Mutating a nanobody against the small subunit of nitrite reductase

The target was a bacterial nitrite reductase (NAD(P)H) small subunit.

Target sequence: MSALPVSPASTGWRAVCTRADLVAGSGVVALVDGQQIALFYLPDSPGQAVYALANKDPQSGANVIGRGIVGHLGGELVVASPMYKQHFRLRDGQCVEDATQVLRTWPARLQGDAVDILMD

Starting nanobody, numbered sequentially along the chain like the target: QLQLVESGGGLVQPGGSLRLSCEASGFTSSIRRTYWYRQAPGKQRELVAFITRRGNTNYADSVKGRFTISRDNAKNTVYLQMNSLRPEDTAIYYCVTDIPVGQGLRRYWGKGTPVTVSS

Predicted starting complex, target first:
């Protein structure tokens, strides 16, 4: 089974695109196992350069997070959802305004030219 | 209803160790990750570590090498082993999970267990 190229639904680190697919300062959306994942590329940020969050806004259900504006709020990197302007921390998906709201996140990394996420 | 109960906090000297426990009850089959967060006085809540259903772990840089998250599936319990504790680790530690609800996730927070690192 591990010999099949599509067995990415199971576990572990998975290459989802290449560095060339990313847009600096912005989000792009990858489809991984039927899930839309917004990948934010911040190459000038001290620390983590790539973040992976669910593309679906948890309040509206619309797949719009990857189109959100990245900024800072309270010293934290956040994305503002286009629908309700709620702010979600890129590091962990936590909604700033409502502790019960969260975007699912995946650990993300650059591995040479590959962009990997840790699927769970 | 999902419930999360933390325990194991207390007062400890710098350099000491504590082991926190988070016991989950209710609809635990939907849990994909269990997180430890902490909140120091006057600070925002910060992620400390998490463990996935499959056992993958992730740690904040400030705790790497000192803290270890683990799980006992038979007991529905997640642990945080905290070694080499420092005064800056003083905080209320929260167990956190995310459950699918409708179109997204709902985040559940435990009540917290206080940890004080002081001489």

Nothing here was measured; every structure and every effect on binding was a computed prediction.

The first variant carried T52S in the binder's CDR2, where threonine had packed against target D120. The predicted outlook for binding was negative. Serine still touched D120 and binder N58 settled against target P107, but binder R107 lost its packing on target T100. The missing methyl group may have helped seat the loop, though the contacts gave no clear explanation.

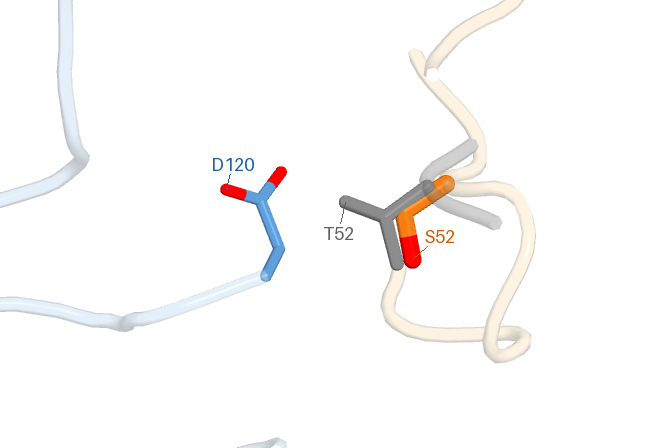
T52S beside target D120, with the old side chain in gray, the new one in orange and target residues in blue. The close-ups each come from a single predicted structure, whose polar contacts are dashed; the description keeps to bonds found in a majority of the models.

T52N replaced the same threonine, next to target D120, with a longer polar side chain. Introducing it brought a decline in predicted binding. Asparagine kept the packing and added a hydrogen bond to the backbone of target M119, but contacts were lost between binder R45 and target R89, and between binder R107 and target T100. The local gain may have cost a good fit elsewhere.

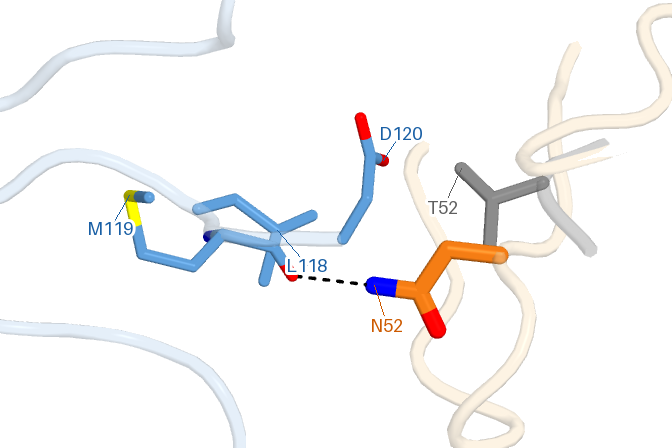
T52N with target L118, M119 and D120.

The next variant combined R32S in CDR1 with L105R and R106G in CDR3. R32 had sat near the like charge of target R104, L105 had packed on target V102 and R104, and R106 had rested on target T100. These mutations left the nanobody a far weaker binder in prediction, with no reliable bound arrangement. Placing an arginine against R104 or loosening the loop with glycine could have contributed, but their effects could not be separated.

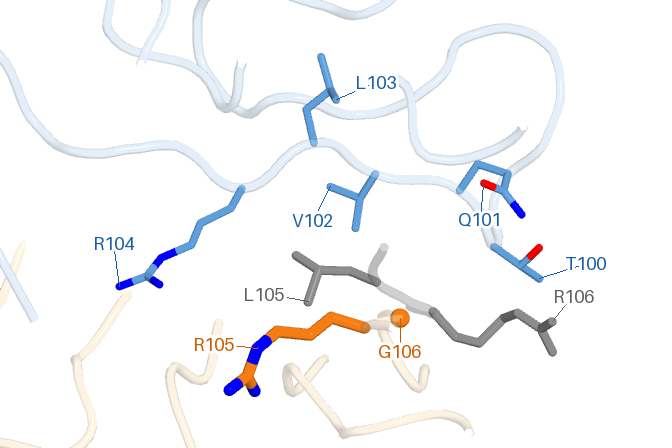
L105R and R106G laid onto the earlier design's pose, with target T100 through R104.

R33Q removed a CDR1 arginine that, although close to target R104, formed a salt bridge with target D120 and a hydrogen bond to the backbone of target T105. When binding was modelled, the mutation hurt it badly. The nanobody could no longer be placed with confidence. Glutamine is shorter and uncharged, so losing the salt bridge probably outweighed any relief from repulsion.

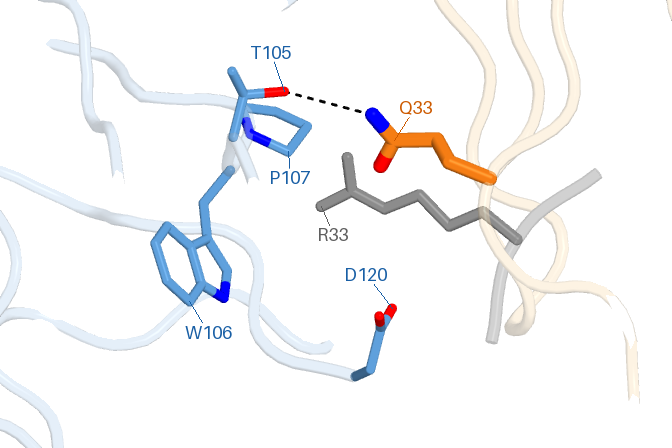
R33Q with target T105, W106, P107 and D120.

R107W altered a CDR3 arginine that hydrogen bonded to target Q94, paired backbone to backbone with target T100, and packed on T100 and V102. The expected effect was much weaker binding. No dependable complex emerged, perhaps because a broad, rigid ring could not follow the path of a flexible arginine.

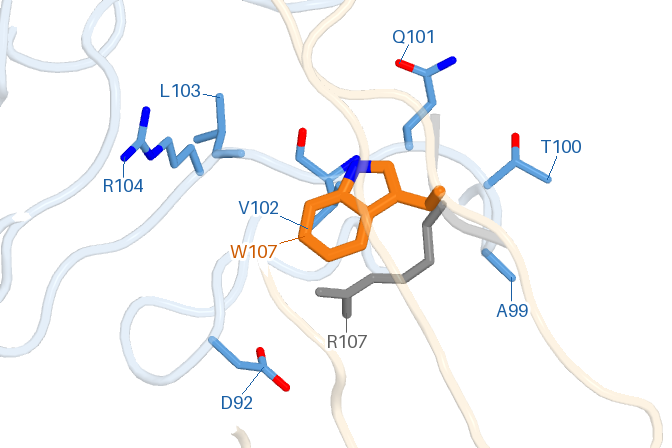
R107W laid onto the earlier design's pose, with target D92 and A99 through R104.

R32W put tryptophan in place of the CDR1 arginine near target R104. The computed outlook was strongly negative, and the binding geometry became uncertain. Removing a like charge was evidently not enough, and tryptophan may have been too bulky for the site.

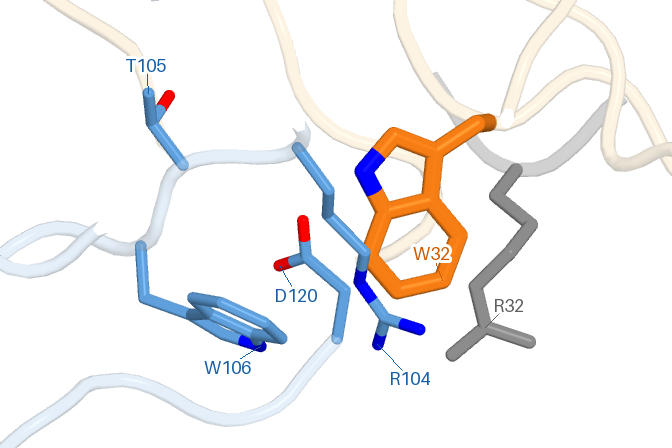
R32W with target R104, T105, W106 and D120.

R107N returned to the CDR3 arginine that engaged target Q94, T100 and V102. With asparagine introduced, predicted binding fell sharply, and no trustworthy pose was found. Taken with the tryptophan result, this suggested that the starting design relied on arginine's combination of reach, flexibility and charge.

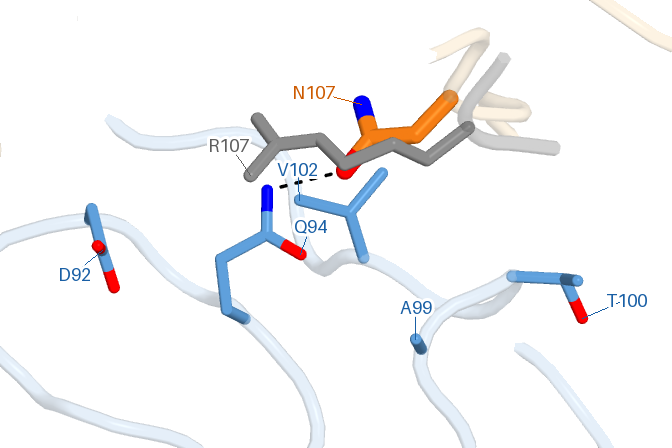
R107N with target D92, Q94, A99, T100 and V102.

Still built on the starting design, the next variant joined R32Y in CDR1 to T52S and N58Y in CDR2. R32 had faced target R104, T52 had packed on target D120, and N58 had only grazed target P107. Together the mutations made the nanobody a stronger predicted binder, and this became the best design so far.

Y32 packed on R104, replacing a like-charge pairing with an aromatic contact, while Y58 spread across target W13, P107 and L118. S52 stayed on D120. New hydrogen bonds linked binder Q44, R45 and L105 to target E76, R91 and V102 respectively, while some contacts disappeared, including the bond from binder Y37 to target D92. Because T52S alone had been unfavorable, the tyrosines were the likelier source of the gain, although this variant isolated neither.

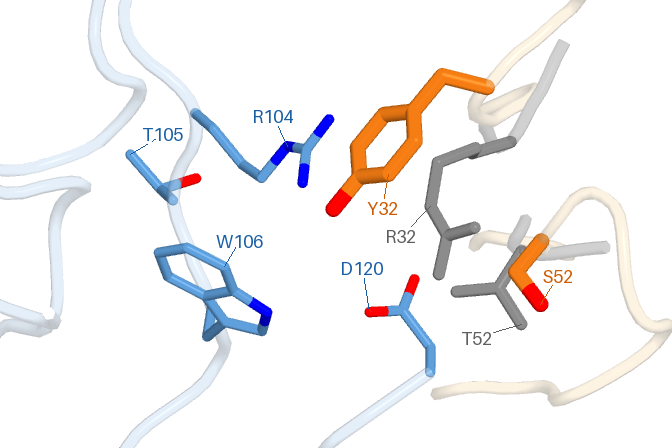
R32Y and T52S with target R104, T105, W106 and D120.

On this new background, Q103S shortened a CDR3 glutamine that lay against target P58. Modelling indicated that it hurt binding. Serine touched target K56 and hydrogen bonded to the backbone of P58, and other hydrogen bonds appeared elsewhere, but binder Y58 came away from target W13. The added polar contacts may not have made up for the lost packing.

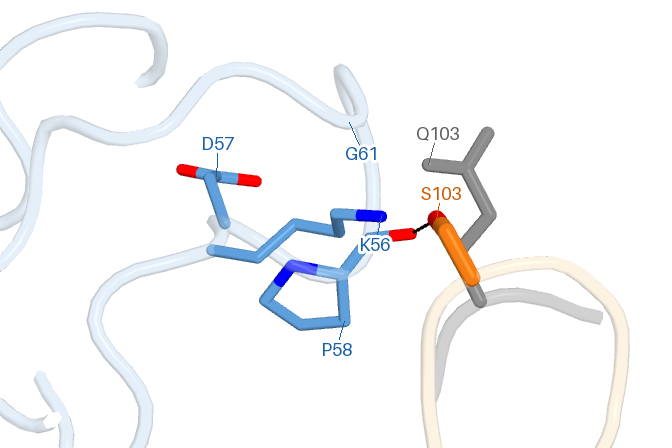
Q103S with target K56, D57, P58 and G61.

R106N changed the CDR3 arginine resting on target T100. Binding was expected to get neither stronger nor weaker, and the mutation was not kept. Asparagine only brushed target T100, Q101 and V102. Binder R107 gained a backbone hydrogen bond with T100, while binder Y58 lost contact with target W13. Either these changes balanced or the long side chain had contributed little.

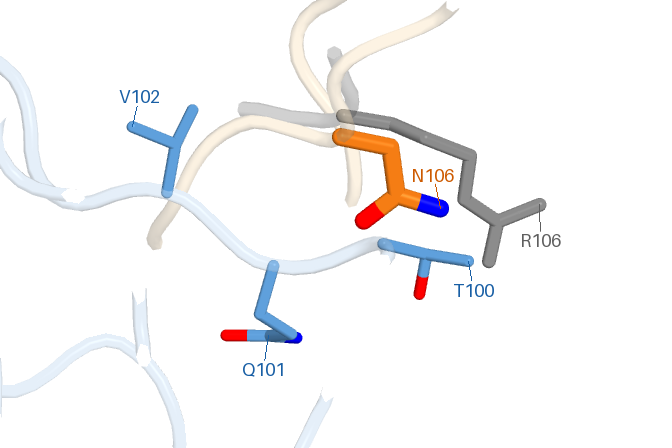
R106N with target T100, Q101 and V102.

Q103F exchanged the CDR3 glutamine on target P58 for phenylalanine. The predicted outlook was positive, and the variant became the best design so far. The ring lay across target K56, P58, S60 and G61, with no contact changes elsewhere. A flat, nonpolar face probably suited this loop, where proline, glycine and the carbon chain of lysine offer surfaces to pack against.

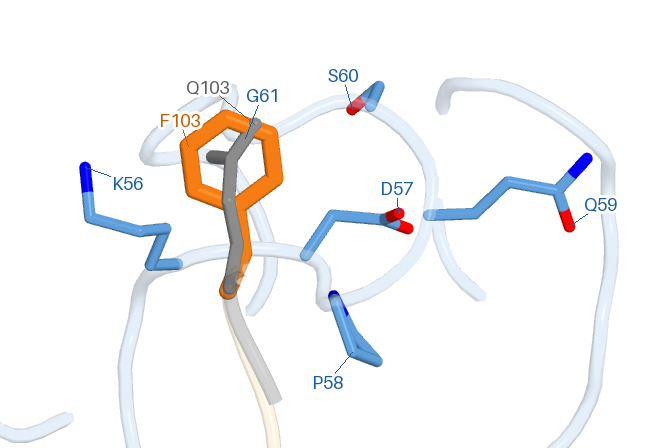
Q103F with the target loop from K56 to G61.

With F103 in place, Y32A removed the CDR1 ring that packed on target R104. Introducing alanine lowered predicted binding. It made no lasting contact with the target, binder R33 now sat near the like charge of R104, and binder R107 lost the salt bridge and hydrogen bond it had by then formed with target D92. This single mutation suggested that the tyrosine did more than merely replace a positive charge.

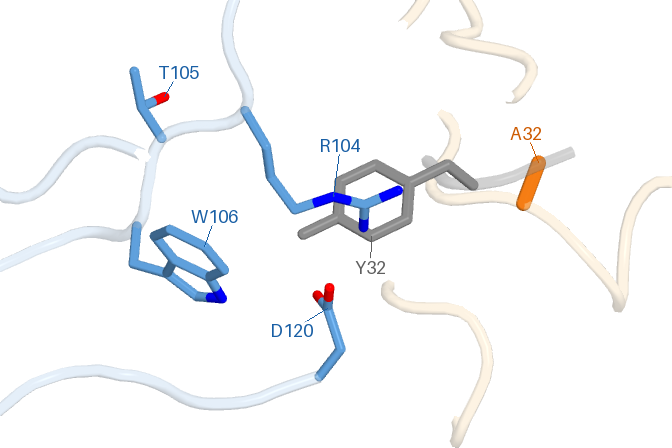
Y32A with target R104, T105, W106 and D120.

F50L in CDR2 came together with F103Q and L105K in CDR3. F50 had packed on target P107, F103 had covered the target loop around P58, and L105 had packed on target V102 and R104 while pairing with the V102 backbone. The combination left a much weaker predicted binder that could not be reliably positioned. It undid the favorable Q103F, removed another aromatic ring and put a positive charge near R104, so no single mutation could take the blame.

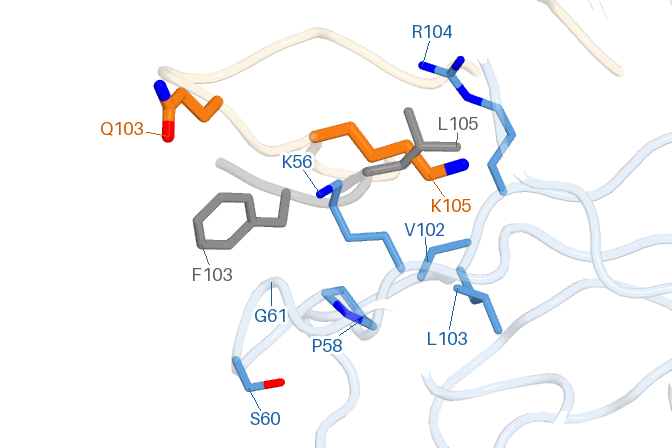
F103Q and L105K laid onto the earlier design's pose, with target K56, P58, S60, G61 and V102 through R104.

Another variant combined Y32D, R54M and R107L, one in each CDR. Y32 had packed on target R104, R54 had skimmed target D120, and R107 had bonded to target D92 while packing on V102. In the computed evaluation, the set hurt binding. D32 formed a salt bridge with R104, M54 stayed at the fringe of D120, and L107 kept the V102 contact but lost the bonds to D92. Binder R33 also came close to R104. The new salt bridge apparently could not offset the other changes.

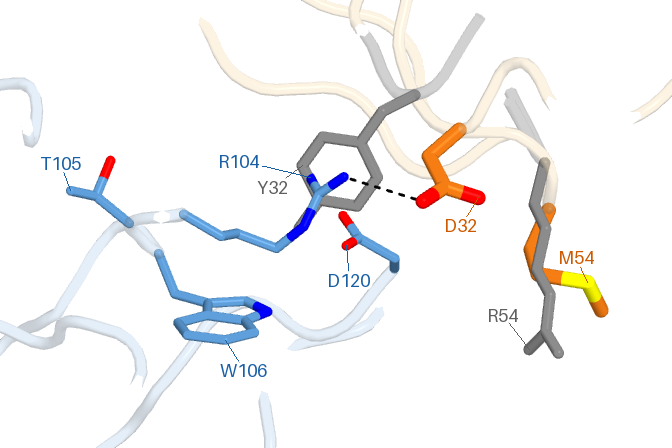
Y32D and R54M with target R104, T105, W106 and D120.

N56V replaced a CDR2 asparagine that hydrogen bonded to the backbone of target M119. The expected effect was stronger binding, and the mutation was carried forward. Valine gave up that bond and packed on target T11, L118 and D120. Nearby, binder R54 gained packing on T11 and hydrogen bonds to the backbones of target A9 and D120. A compact nonpolar side chain probably fitted this surface better and helped position its neighbor.

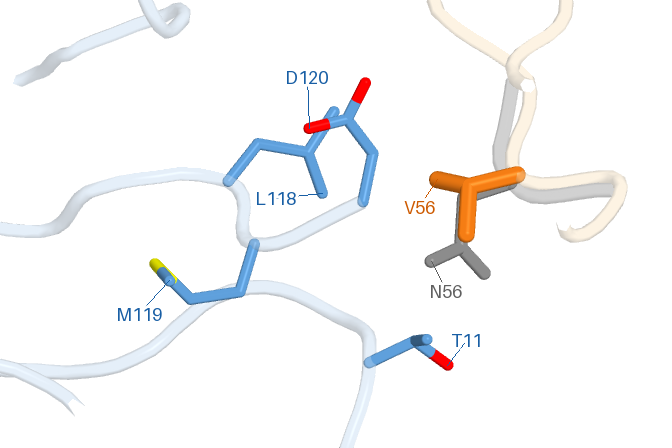
N56V with target T11, L118, M119 and D120.

D98E lengthened a CDR3 aspartate that had no consistent target contact in the best design so far. Introducing it produced no real shift in predicted binding, and it was not retained. Glutamate just reached target V102, while binder R107 gained a hydrogen bond to target Q94 but approached the like charge of target R89. The extra length seemed to find little of use.

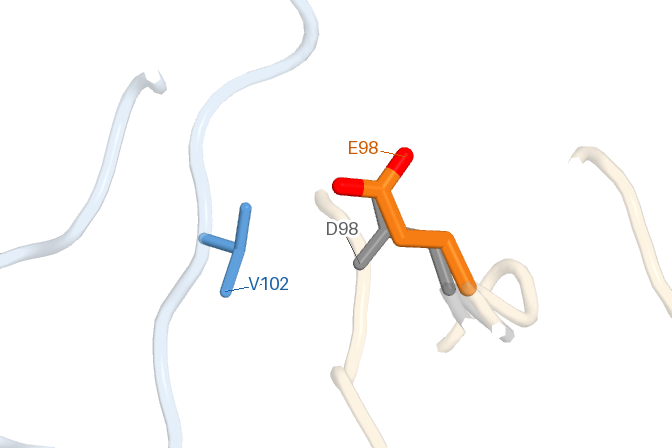
D98E with target V102.

The best design overall carried R32Y, T52S, N56V, N58Y and Q103F. It was predicted to bind far better than the starting nanobody, and its interface was modelled with confidence.

Final sequence: QLQLVESGGGLVQPGGSLRLSCEASGFTSSIYRTYWYRQAPGKQRELVAFISRRGVTYYADSVKGRFTISRDNAKNTVYLQMNSLRPEDTAIYYCVTDIPVGFGLRRYWGKGTPVTVSS

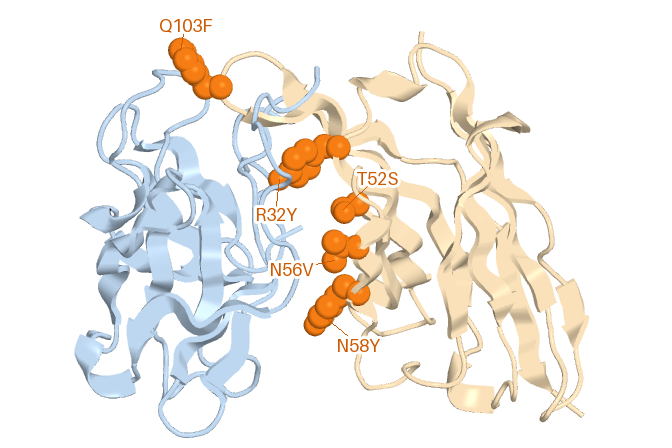
The whole final complex, with the target in pale blue, the binder in pale orange and side chains that differ from the start as orange spheres.

Against this target, the predictions favored well-fitted packing around a few charged anchors. On the binder, that meant phenylalanine at 103 over the target's P58 loop, valine at 56 against target T11 and L118, and tyrosine at 32 on target R104. Binder Y58 and F50 around target P107, and binder L105 on target V102, also belonged to the favored interface, although these positions were changed only in combinations. The preferred anchors were arginine at 33, paired with target D120, and arginine at 107, paired in the final design with target D92. Binder positions 98 and 106 tolerated the substitutions tried.

The predictions argued against replacing either anchor, putting tryptophan or alanine at 32, shrinking 103 to serine, or changing T52 alone to serine or asparagine. Less certainly, they disfavored a positive charge at 105. An added hydrogen bond or salt bridge was a poor guide by itself, since several variants gained one and were still predicted to bind more weakly.